# Designing a minibinder against a Streptomyces carrier domain

The target is a carrier domain-containing protein from Streptomyces, shown here as what may be one domain of it.

Target sequence: MTNAAPAENAENAGNAGTAAIAEIWQEVLGVPVTEDDDFFALGGQSLAAMEVVAAVRRRLGITVRVRVLLEHPVLADFTARLAELGQSDGTR

Starting binder, 85 residues: SSEIDEYIRMVERFVDRHEDNPDKDAMADALRDLVEAVKEKDEKLAIYFEVLLDALEDGMDPRTVVKIMKHLLEFLKRKRRAARQ

The predicted pose of the binder on its target:
Amino acid sequence: MTNAAPAENAENAGNAGTAAIAEIWQEVLGVPVTEDDDFFALGGQSLAAMEVVAAVRRRLGITVRVRVLLEHPVLADFTARLAELGQSDGTR
Amino acid sequence: SSEIDEYIRMVERFVDRHEDNPDKDAMADALRDLVEAVKEKDEKLAIYFEVLLDALEDGMDPRTVVKIMKHLLEFLKRKRRAARQ
Repeated sequence: MTNAAPAENAENAGNAGTAAIAEIWQEVLGVPVTEDDDFFALGGQSLAAMEVVAAVRRRLGITVRVRVLLEHPVLADFTARLAELGQSDGTR
Repeated sequence: SSEIDEYIRMVERFVDRHEDNPDKDAMADALRDLVEAVKEKDEKLAIYFEVLLDALEDGMDPRTVVKIMKHLLEFLKRKRRAARQ
């Protein structure tokens, strides 16, 4: 049940999530991605947005909707919204 | 493989049926049917259809949904071609 990675609760839990999301964007878009980049300015389009959202759901277990990426297209903003969804989507 | 041919035909049928007369309610029903049809066979594709259904219900233009399905169709066709290598 509580099988969190043994040494993973260090300082970088949020950073680890950010790195995973950046990798998803890079895989889908085929270009390097930094936290200040805008998904659509990098050549993202509707199918790529679906692929990112689907990958986030499958790999990270966060039930995100495409609307979130449309409203927060900068990687850092998208990542922050995902962190909120992953923590506050529960009973809080 | 024969599964990817089946998926290609499913998506083609969706596009053919809705391209000229996109309708949110009919398309949502069709997407739900697609999720059920692939859910036990290809979880990744089922998630793609679920994401698109959610987007449609969140107010995405039905014409944009058709465009996305046309792009998915091209992706599946490219995947079939690569698999035959």

The structures and the changes in binding described here were all computed, by a model that scores predicted interfaces, and none were measured.

1. Round 1 made two swaps in the binder, Tyr48Lys on its third helix and Ile68Leu on its fourth. Tyr48 had lain against Met50, Glu51 and Ala54 of the target, and Ile68 against the target's Ser46 and Met50. The pair scored far below the starting design, which stayed the best design so far. The model found no placement it could trust, so there were no new contacts to read. One likely factor was lysine's charge, brought in where an aromatic ring had met Met50 and Ala54, but the two swaps were not separated.

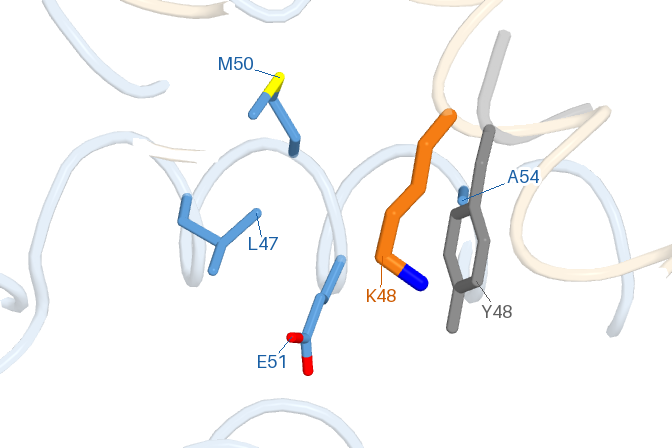
Binder swap Tyr48Lys, with the old side chain in gray, the new one in orange and target residues Leu47, Met50, Glu51 and Ala54 in blue. The close-ups each come from a single predicted structure, whose polar contacts are dashed; a bond that most other predictions lack is treated as absent in the text.

2. Round 2 made a single swap, His71Gln, on the binder's fourth helix. His71 had rested on the target's Leu47. The new version scored above the starting design and became the best design so far. Gln71 still rested on Leu47, so the listed contact was unchanged and did not explain the gain. Glutamine is polar and uncharged, which may simply have suited this spot better than histidine's ring.

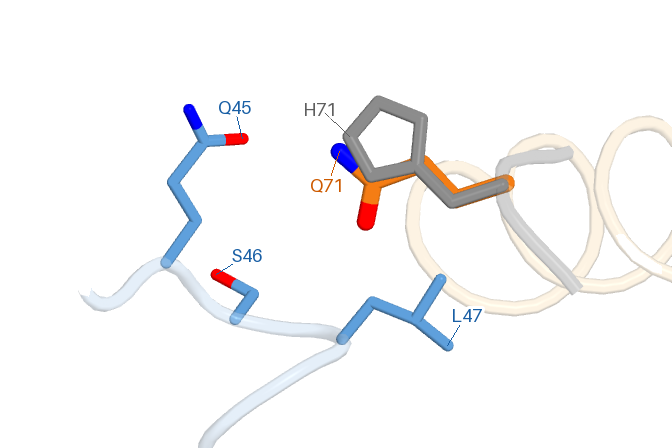
Binder swap His71Gln beside target residues Gln45, Ser46 and Leu47.

3. Round 3 paired Leu52Tyr with Asp54Gln, both on the binder's third helix. Leu52 had packed against the target's Met50, while Asp54 had formed a salt bridge with the target's Arg57 and touched Arg65. With both swaps in, the design scored far below the best design so far, which was kept. Again the predicted pose was too uncertain to interpret. Glutamine has no charge to offer an arginine, which probably hurt, though the larger Tyr52 may have been equally to blame.

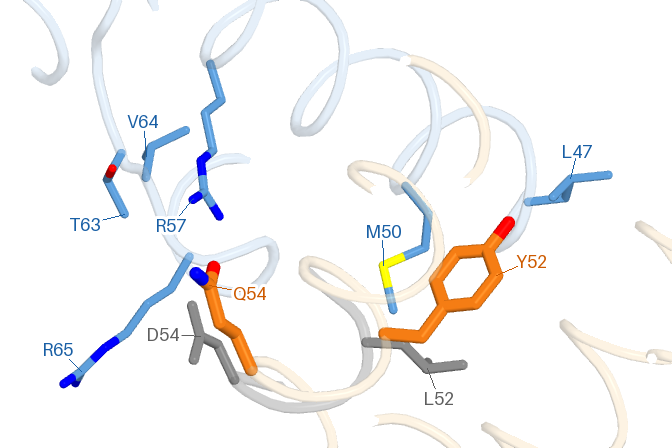
Binder swaps Leu52Tyr and Asp54Gln, with target residues Leu47, Met50, Arg57, Thr63, Val64 and Arg65.

4. Round 4 returned to Asp54, this time as Asp54Met, together with Lys44Arg near the start of the same helix. Lys44 had sat close to the target's Arg58, like charge facing like charge, and Asp54 still held its salt bridge with Arg57. This pair, too, scored far below the best design so far, and neither swap was carried forward. Arg44 now touched Arg58 but remained a like charge beside it, and Met54 touched the target's Thr63 instead of the arginines. The binder's Glu50 picked up a salt bridge with Arg57, yet Val51 lost its contact there and Asp58 lost one with Arg67. The likeliest reason was the loss of Asp54's negative charge, although Lys44Arg came along with it.

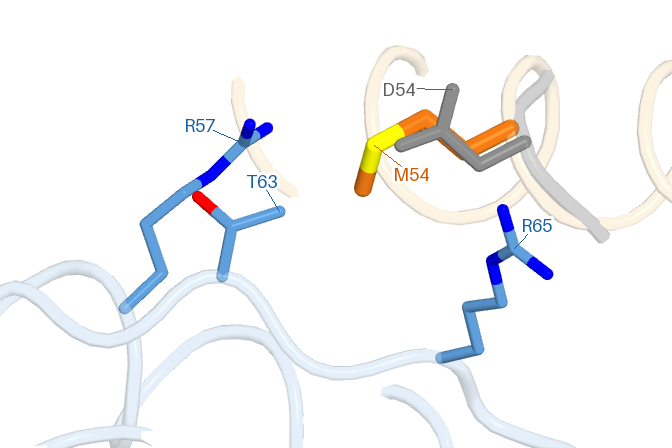
Binder swap Asp54Met near target residues Arg57, Thr63 and Arg65.

5. Round 5 combined Asn21Arg, in a binder loop, with Phe75Lys, on the fourth helix. Neither original residue had a steady contact with the target. Together they scored above the best design so far and took its place. Arg21 still had no steady contact, whereas Lys75 formed a salt bridge with the target's Glu51; Asp58 lost its touch on Arg67. The new pairing of opposite charges may have helped, but the round could not say how much Arg21 contributed.

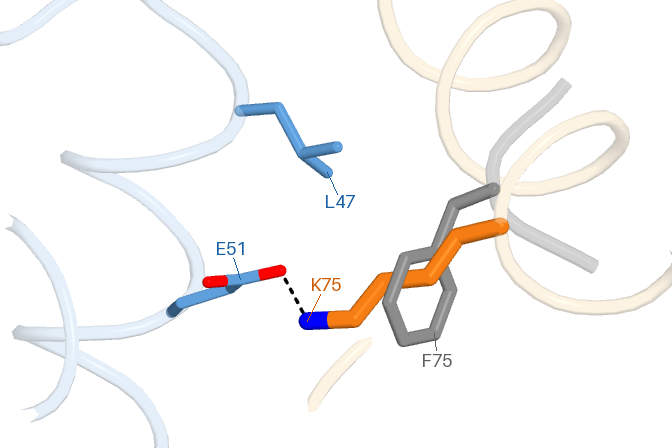
Binder swap Phe75Lys beside target residues Leu47 and Glu51.

6. Round 6 brought Tyr48Phe and Ile68Val, one on each of the two helices facing the target. In the best design so far, Tyr48 lay against the target's Glu51 and Ala54, and Ile68 against Ser46 and Met50. The result scored above that design, and both swaps were carried forward. Phe48 now packed on Leu47, Met50 and Glu51, and Val68 reached Leu47 as well as Ser46 and Met50. A ring without a hydroxyl probably suited the greasy side chains of Leu47 and Met50, but the credit has to be shared between the two swaps.

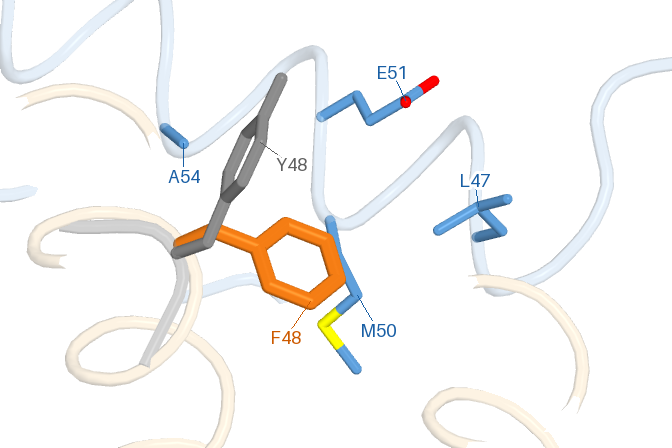
Binder swap Tyr48Phe against target residues Leu47, Met50, Glu51 and Ala54.

7. Round 7 tried Ala55Tyr alone, on the third helix. The small Ala55 had touched the target's Met50. This version scored level with the best design so far, which stayed in place. Tyr55 kept Met50 and added the target's Val66, while the binder's Met60 moved from Met50 to the target's Leu70. The contacts gained and lost may have roughly balanced out.

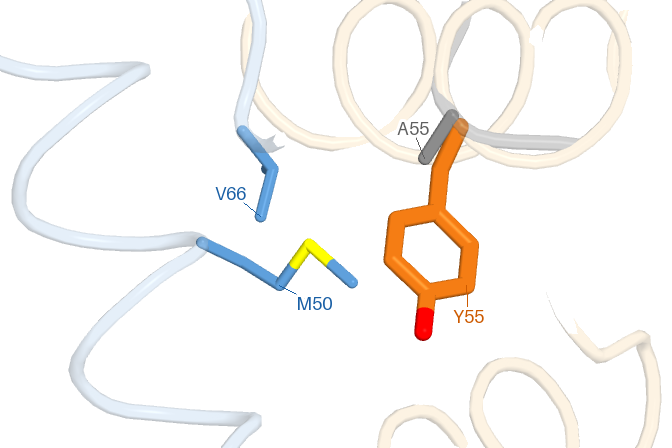
Binder swap Ala55Tyr with target residues Met50 and Val66.

8. Round 8 put two positive charges on the third helix, Ile47Lys and Glu50Arg. Ile47 had packed on the target's Ala54, Arg57 and Arg58, and Glu50 had been only just within reach of Arg57. The design scored far below the best design so far, which was left unchanged. No reliable pose came out. Extra positive charge beside two target arginines was likely to repel, whichever of the two swaps mattered more.

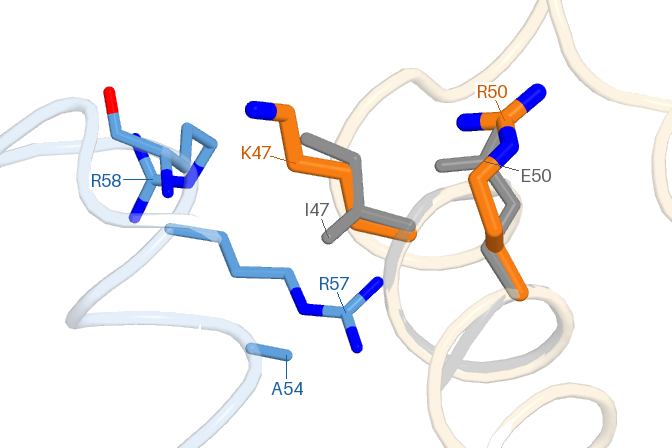
Binder swaps Ile47Lys and Glu50Arg, the variant laid onto the earlier design's pose, with target residues Ala54, Arg57 and Arg58.

9. Round 9 was a single swap, Asp58Met, toward the end of the third helix. Asp58 had both touched the target's Arg65 and formed a salt bridge with it. On its own, this swap scored far below the best design so far, and Asp58 was retained. Met58 still lay against Arg65, but without the salt bridge, and the binder's Asp54 lost its own contact and salt bridge with Arg65. Here the inference is fairly direct: Arg65 seemed to need a negative partner, and methionine has no charge.

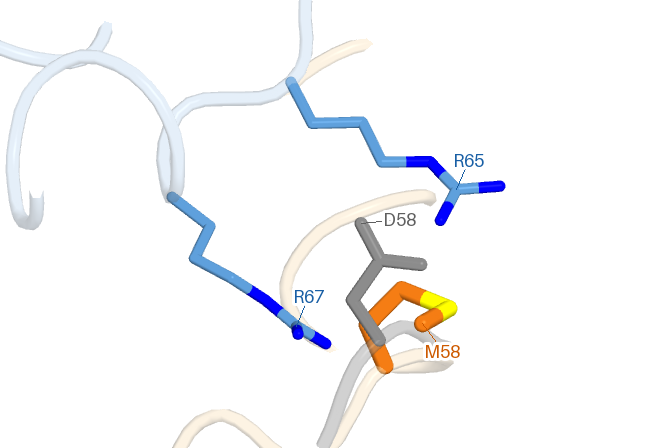
Binder swap Asp58Met beside target residues Arg65 and Arg67.

10. Round 10 tested Val68Phe with Gln71His, both on the fourth helix. Val68 had packed on the target's Ser46, Leu47 and Met50; Gln71 had touched Leu47 and its side chain had hydrogen-bonded to that residue's backbone. The pair scored far below the best design so far, so Val68 and Gln71 stayed. Phe68 kept Ser46 and Met50 but not Leu47, His71 kept only the packing on Leu47, and Met60 let go of Met50. Phenylalanine may have been too bulky here, and the lost hydrogen bond may have added to the cost.

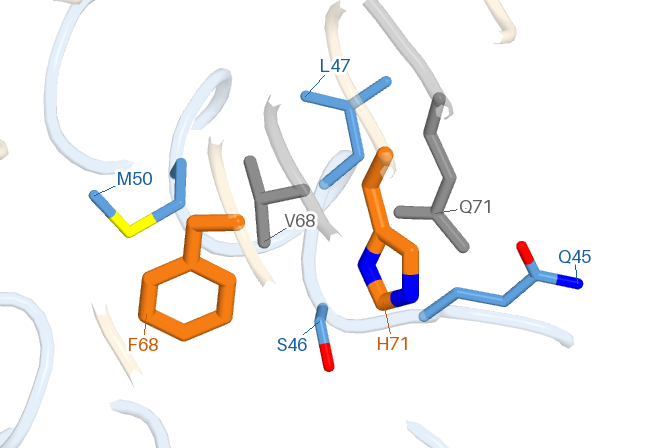
Binder swaps Val68Phe and Gln71His with target residues Gln45, Ser46, Leu47 and Met50.

11. Round 11 went back to the pair from round 8 with uncharged polar residues, Ile47Gln and Glu50Ser. As before, Ile47 packed on Ala54, Arg57 and Arg58 of the target, and Glu50 was at the edge of Arg57. This version scored below the best design so far, which was kept. Gln47 made only marginal contact with the same three residues, and Ser50 remained marginal at Arg57. Swapping a greasy side chain for a polar one probably weakened the packing.

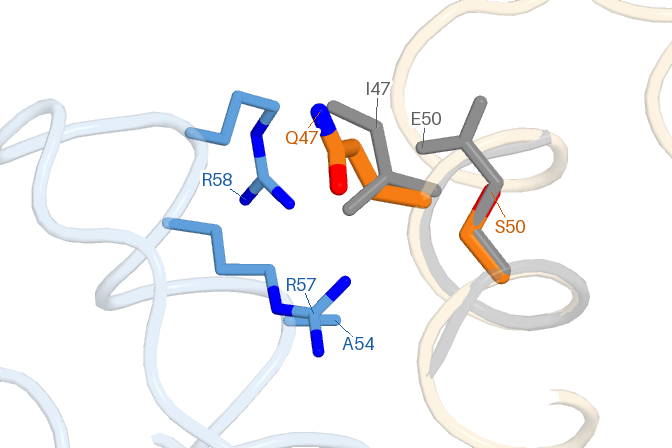
Binder swaps Ile47Gln and Glu50Ser near target residues Ala54, Arg57 and Arg58.

12. Round 12 joined Val51Ile, on the third helix, to Val68Tyr, on the fourth. Val51 had packed on the target's Met50, Val53, Ala54 and Arg57, and Val68 on Ser46, Leu47 and Met50. The pair scored far below the best design so far, and both valines remained. The model was left unsure where the binder sat. Both swaps added bulk, which was a plausible cause, but neither could be singled out.

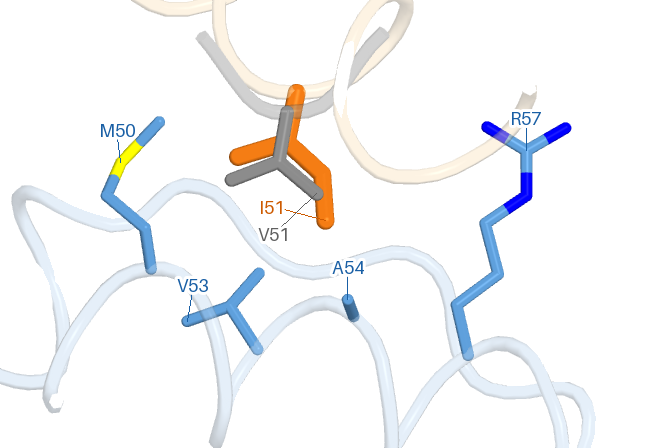
Binder swap Val51Ile among target residues Met50, Val53, Ala54 and Arg57.

13. Round 13 changed two neighbors on the third helix, Val51Pro and Leu52Gln. Val51 had the four contacts just described, and Leu52 packed on the target's Met50. The outcome scored far below the best design so far, which did not change. Pro51 kept only Val53 and Ala54, while Gln52 still touched Met50. Glu50 gained a salt bridge with Arg57 and Asp58 one with Arg67, but these evidently did not compensate. Proline fits poorly inside a helix, a likely though unproven reason.

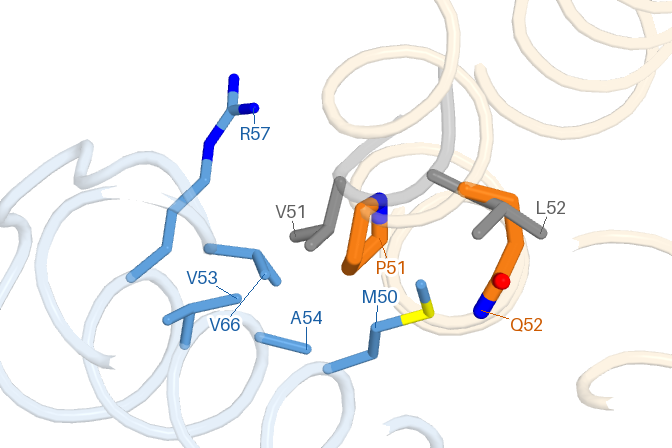
Binder swaps Val51Pro and Leu52Gln with target residues Met50, Val53, Ala54, Arg57 and Val66.

14. Round 14 paired Lys44His with Phe48Arg. Lys44 touched the target's Arg58 despite the like charge, and Phe48 packed on Leu47, Met50 and Glu51. Together they scored below the best design so far and were dropped. His44 still touched Arg58; Arg48 formed a salt bridge with Glu51 and kept Met50, but lost Leu47, and Met60 lost Met50. The new salt bridge probably did not repay the lost greasy packing.

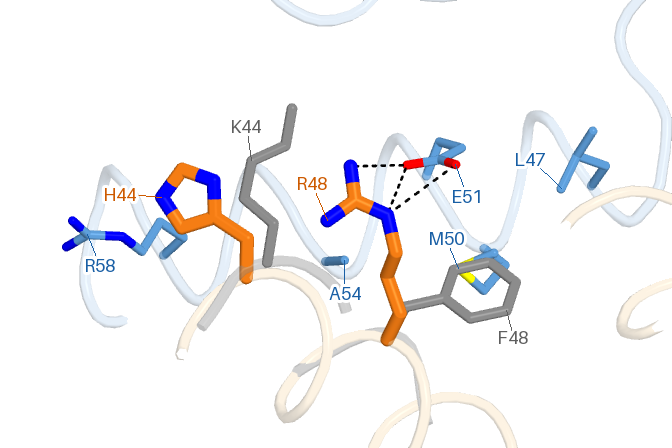
Binder swaps Lys44His and Phe48Arg with target residues Leu47, Met50, Glu51, Ala54 and Arg58.

15. Round 15 examined position 44 alone, with Lys44Glu reversing the charge beside the target's Arg58. It scored level with the best design so far, so Lys44 stayed. Glu44 packed on Arg58 and the like-charge clash was gone, yet no salt bridge was listed. That may be why removing the clash brought no gain.

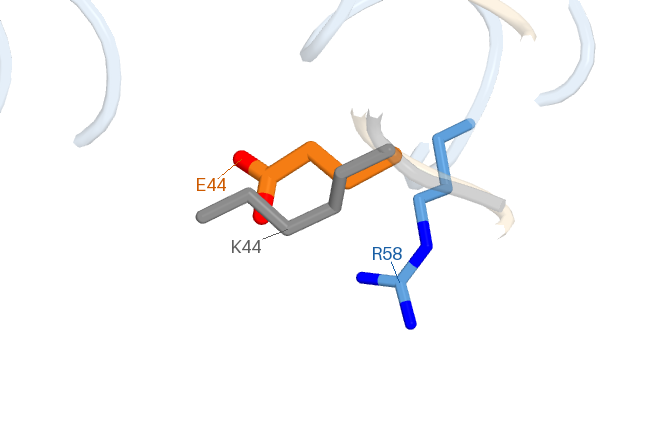
Binder swap Lys44Glu beside target residue Arg58.

16. Round 16 introduced two tryptophans on the third helix, Leu52Trp and Asp58Trp. Leu52 packed on the target's Met50, and Asp58 held its salt bridge with Arg65. The double swap scored far below the best design so far, which stood. Its pose could not be trusted. Tryptophan at 58 removed a negative charge, a likely problem given round 9, while the bulk at 52 may also have counted.

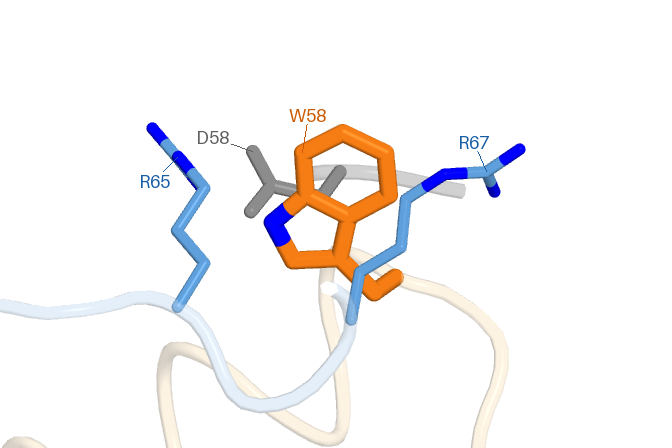
Binder swap Asp58Trp near target residues Arg65 and Arg67.

17. Round 17 took Lys44Asn with Phe48Asp. Lys44 was in contact with Arg58, and Phe48 with Leu47, Met50 and Glu51, all on the target. This scored far below the best design so far, and both original residues were kept. Asn44 still touched Arg58, and Asp48 made a salt bridge with Arg58 but lost all three of Phe48's contacts; Val68 also lost Ser46. A small charged residue was probably a poor stand-in for the ring.

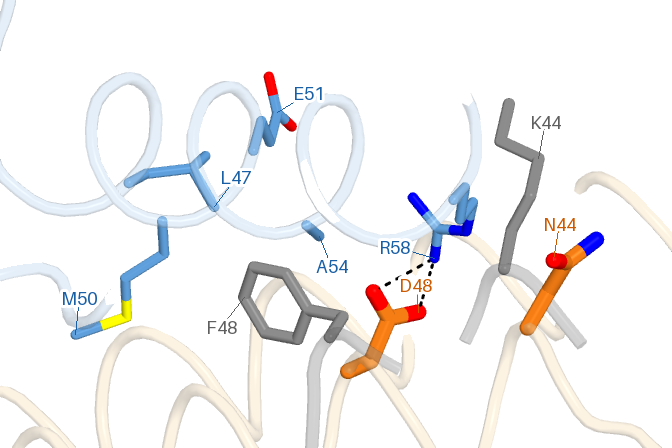
Binder swaps Lys44Asn and Phe48Asp with target residues Leu47, Met50, Glu51, Ala54 and Arg58.

18. Round 18 placed two tyrosines on the fourth helix, Val68Tyr and Gln71Tyr. Val68 packed on the target's Ser46, Leu47 and Met50, and Gln71 packed on Leu47 and hydrogen-bonded to its backbone. The pair scored far below the best design so far and was not adopted. Tyr68 kept all three contacts and gained a hydrogen bond to Leu47's backbone, and Tyr71 still touched Leu47 but lost Gln71's hydrogen bond. Phe48, meanwhile, lost Met50 and Glu51. The added bulk may have disturbed that neighboring contact.

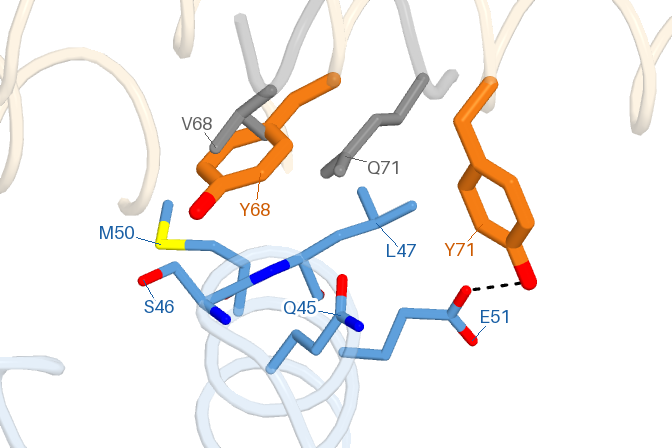
Binder swaps Val68Tyr and Gln71Tyr with target residues Gln45, Ser46, Leu47, Met50 and Glu51.

The best design overall was the one from round 6, carrying Asn21Arg, Tyr48Phe, Ile68Val, His71Gln and Phe75Lys. It scored far above the starting design, with a confidently predicted interface.

Final binder sequence: SSEIDEYIRMVERFVDRHEDRPDKDAMADALRDLVEAVKEKDEKLAIFFEVLLDALEDGMDPRTVVKVMKQLLEKLKRKRRAARQ

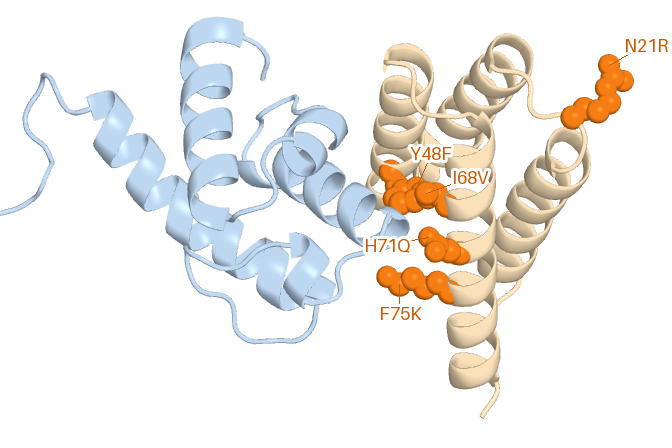
The whole final complex, with the target in pale blue, the binder in pale orange and the side chains that differ from the start as orange spheres.

What did this target want from a binder? The predictions favored a greasy center around the target's Met50 and Leu47, with Phe48, Val51, Leu52 and Val68 on the binder. At 48, lysine, arginine and aspartate all came in losing pairs. At 68, valine arrived in a winning pair, while leucine, phenylalanine and tyrosine came only in losing ones. Larger or polar residues at 52, and isoleucine or proline at 51, also fared badly, always with a partner swap.

Around that center, charge mattered. The clearest lesson was to keep Asp58 for the target's Arg65, since its loss was tested alone. Asp54, facing Arg57 and Arg65, looked similarly valuable, though only paired swaps tested it. Ile47 suited the ground beside Arg57 and Arg58 better than lysine or glutamine did, with the caveat that Glu50 changed each time. Lys75 was a promising partner for Glu51, but it arrived together with Arg21.

At 71, glutamine was favored over histidine in a single swap. Positions 44 and 55 looked more forgiving: glutamate at 44 and tyrosine at 55 each made no real difference alone. For a next design, the predictions favor keeping the greasy center and the acids facing the arginines, and avoiding added bulk at 68 or new positive charge near Arg57 and Arg58.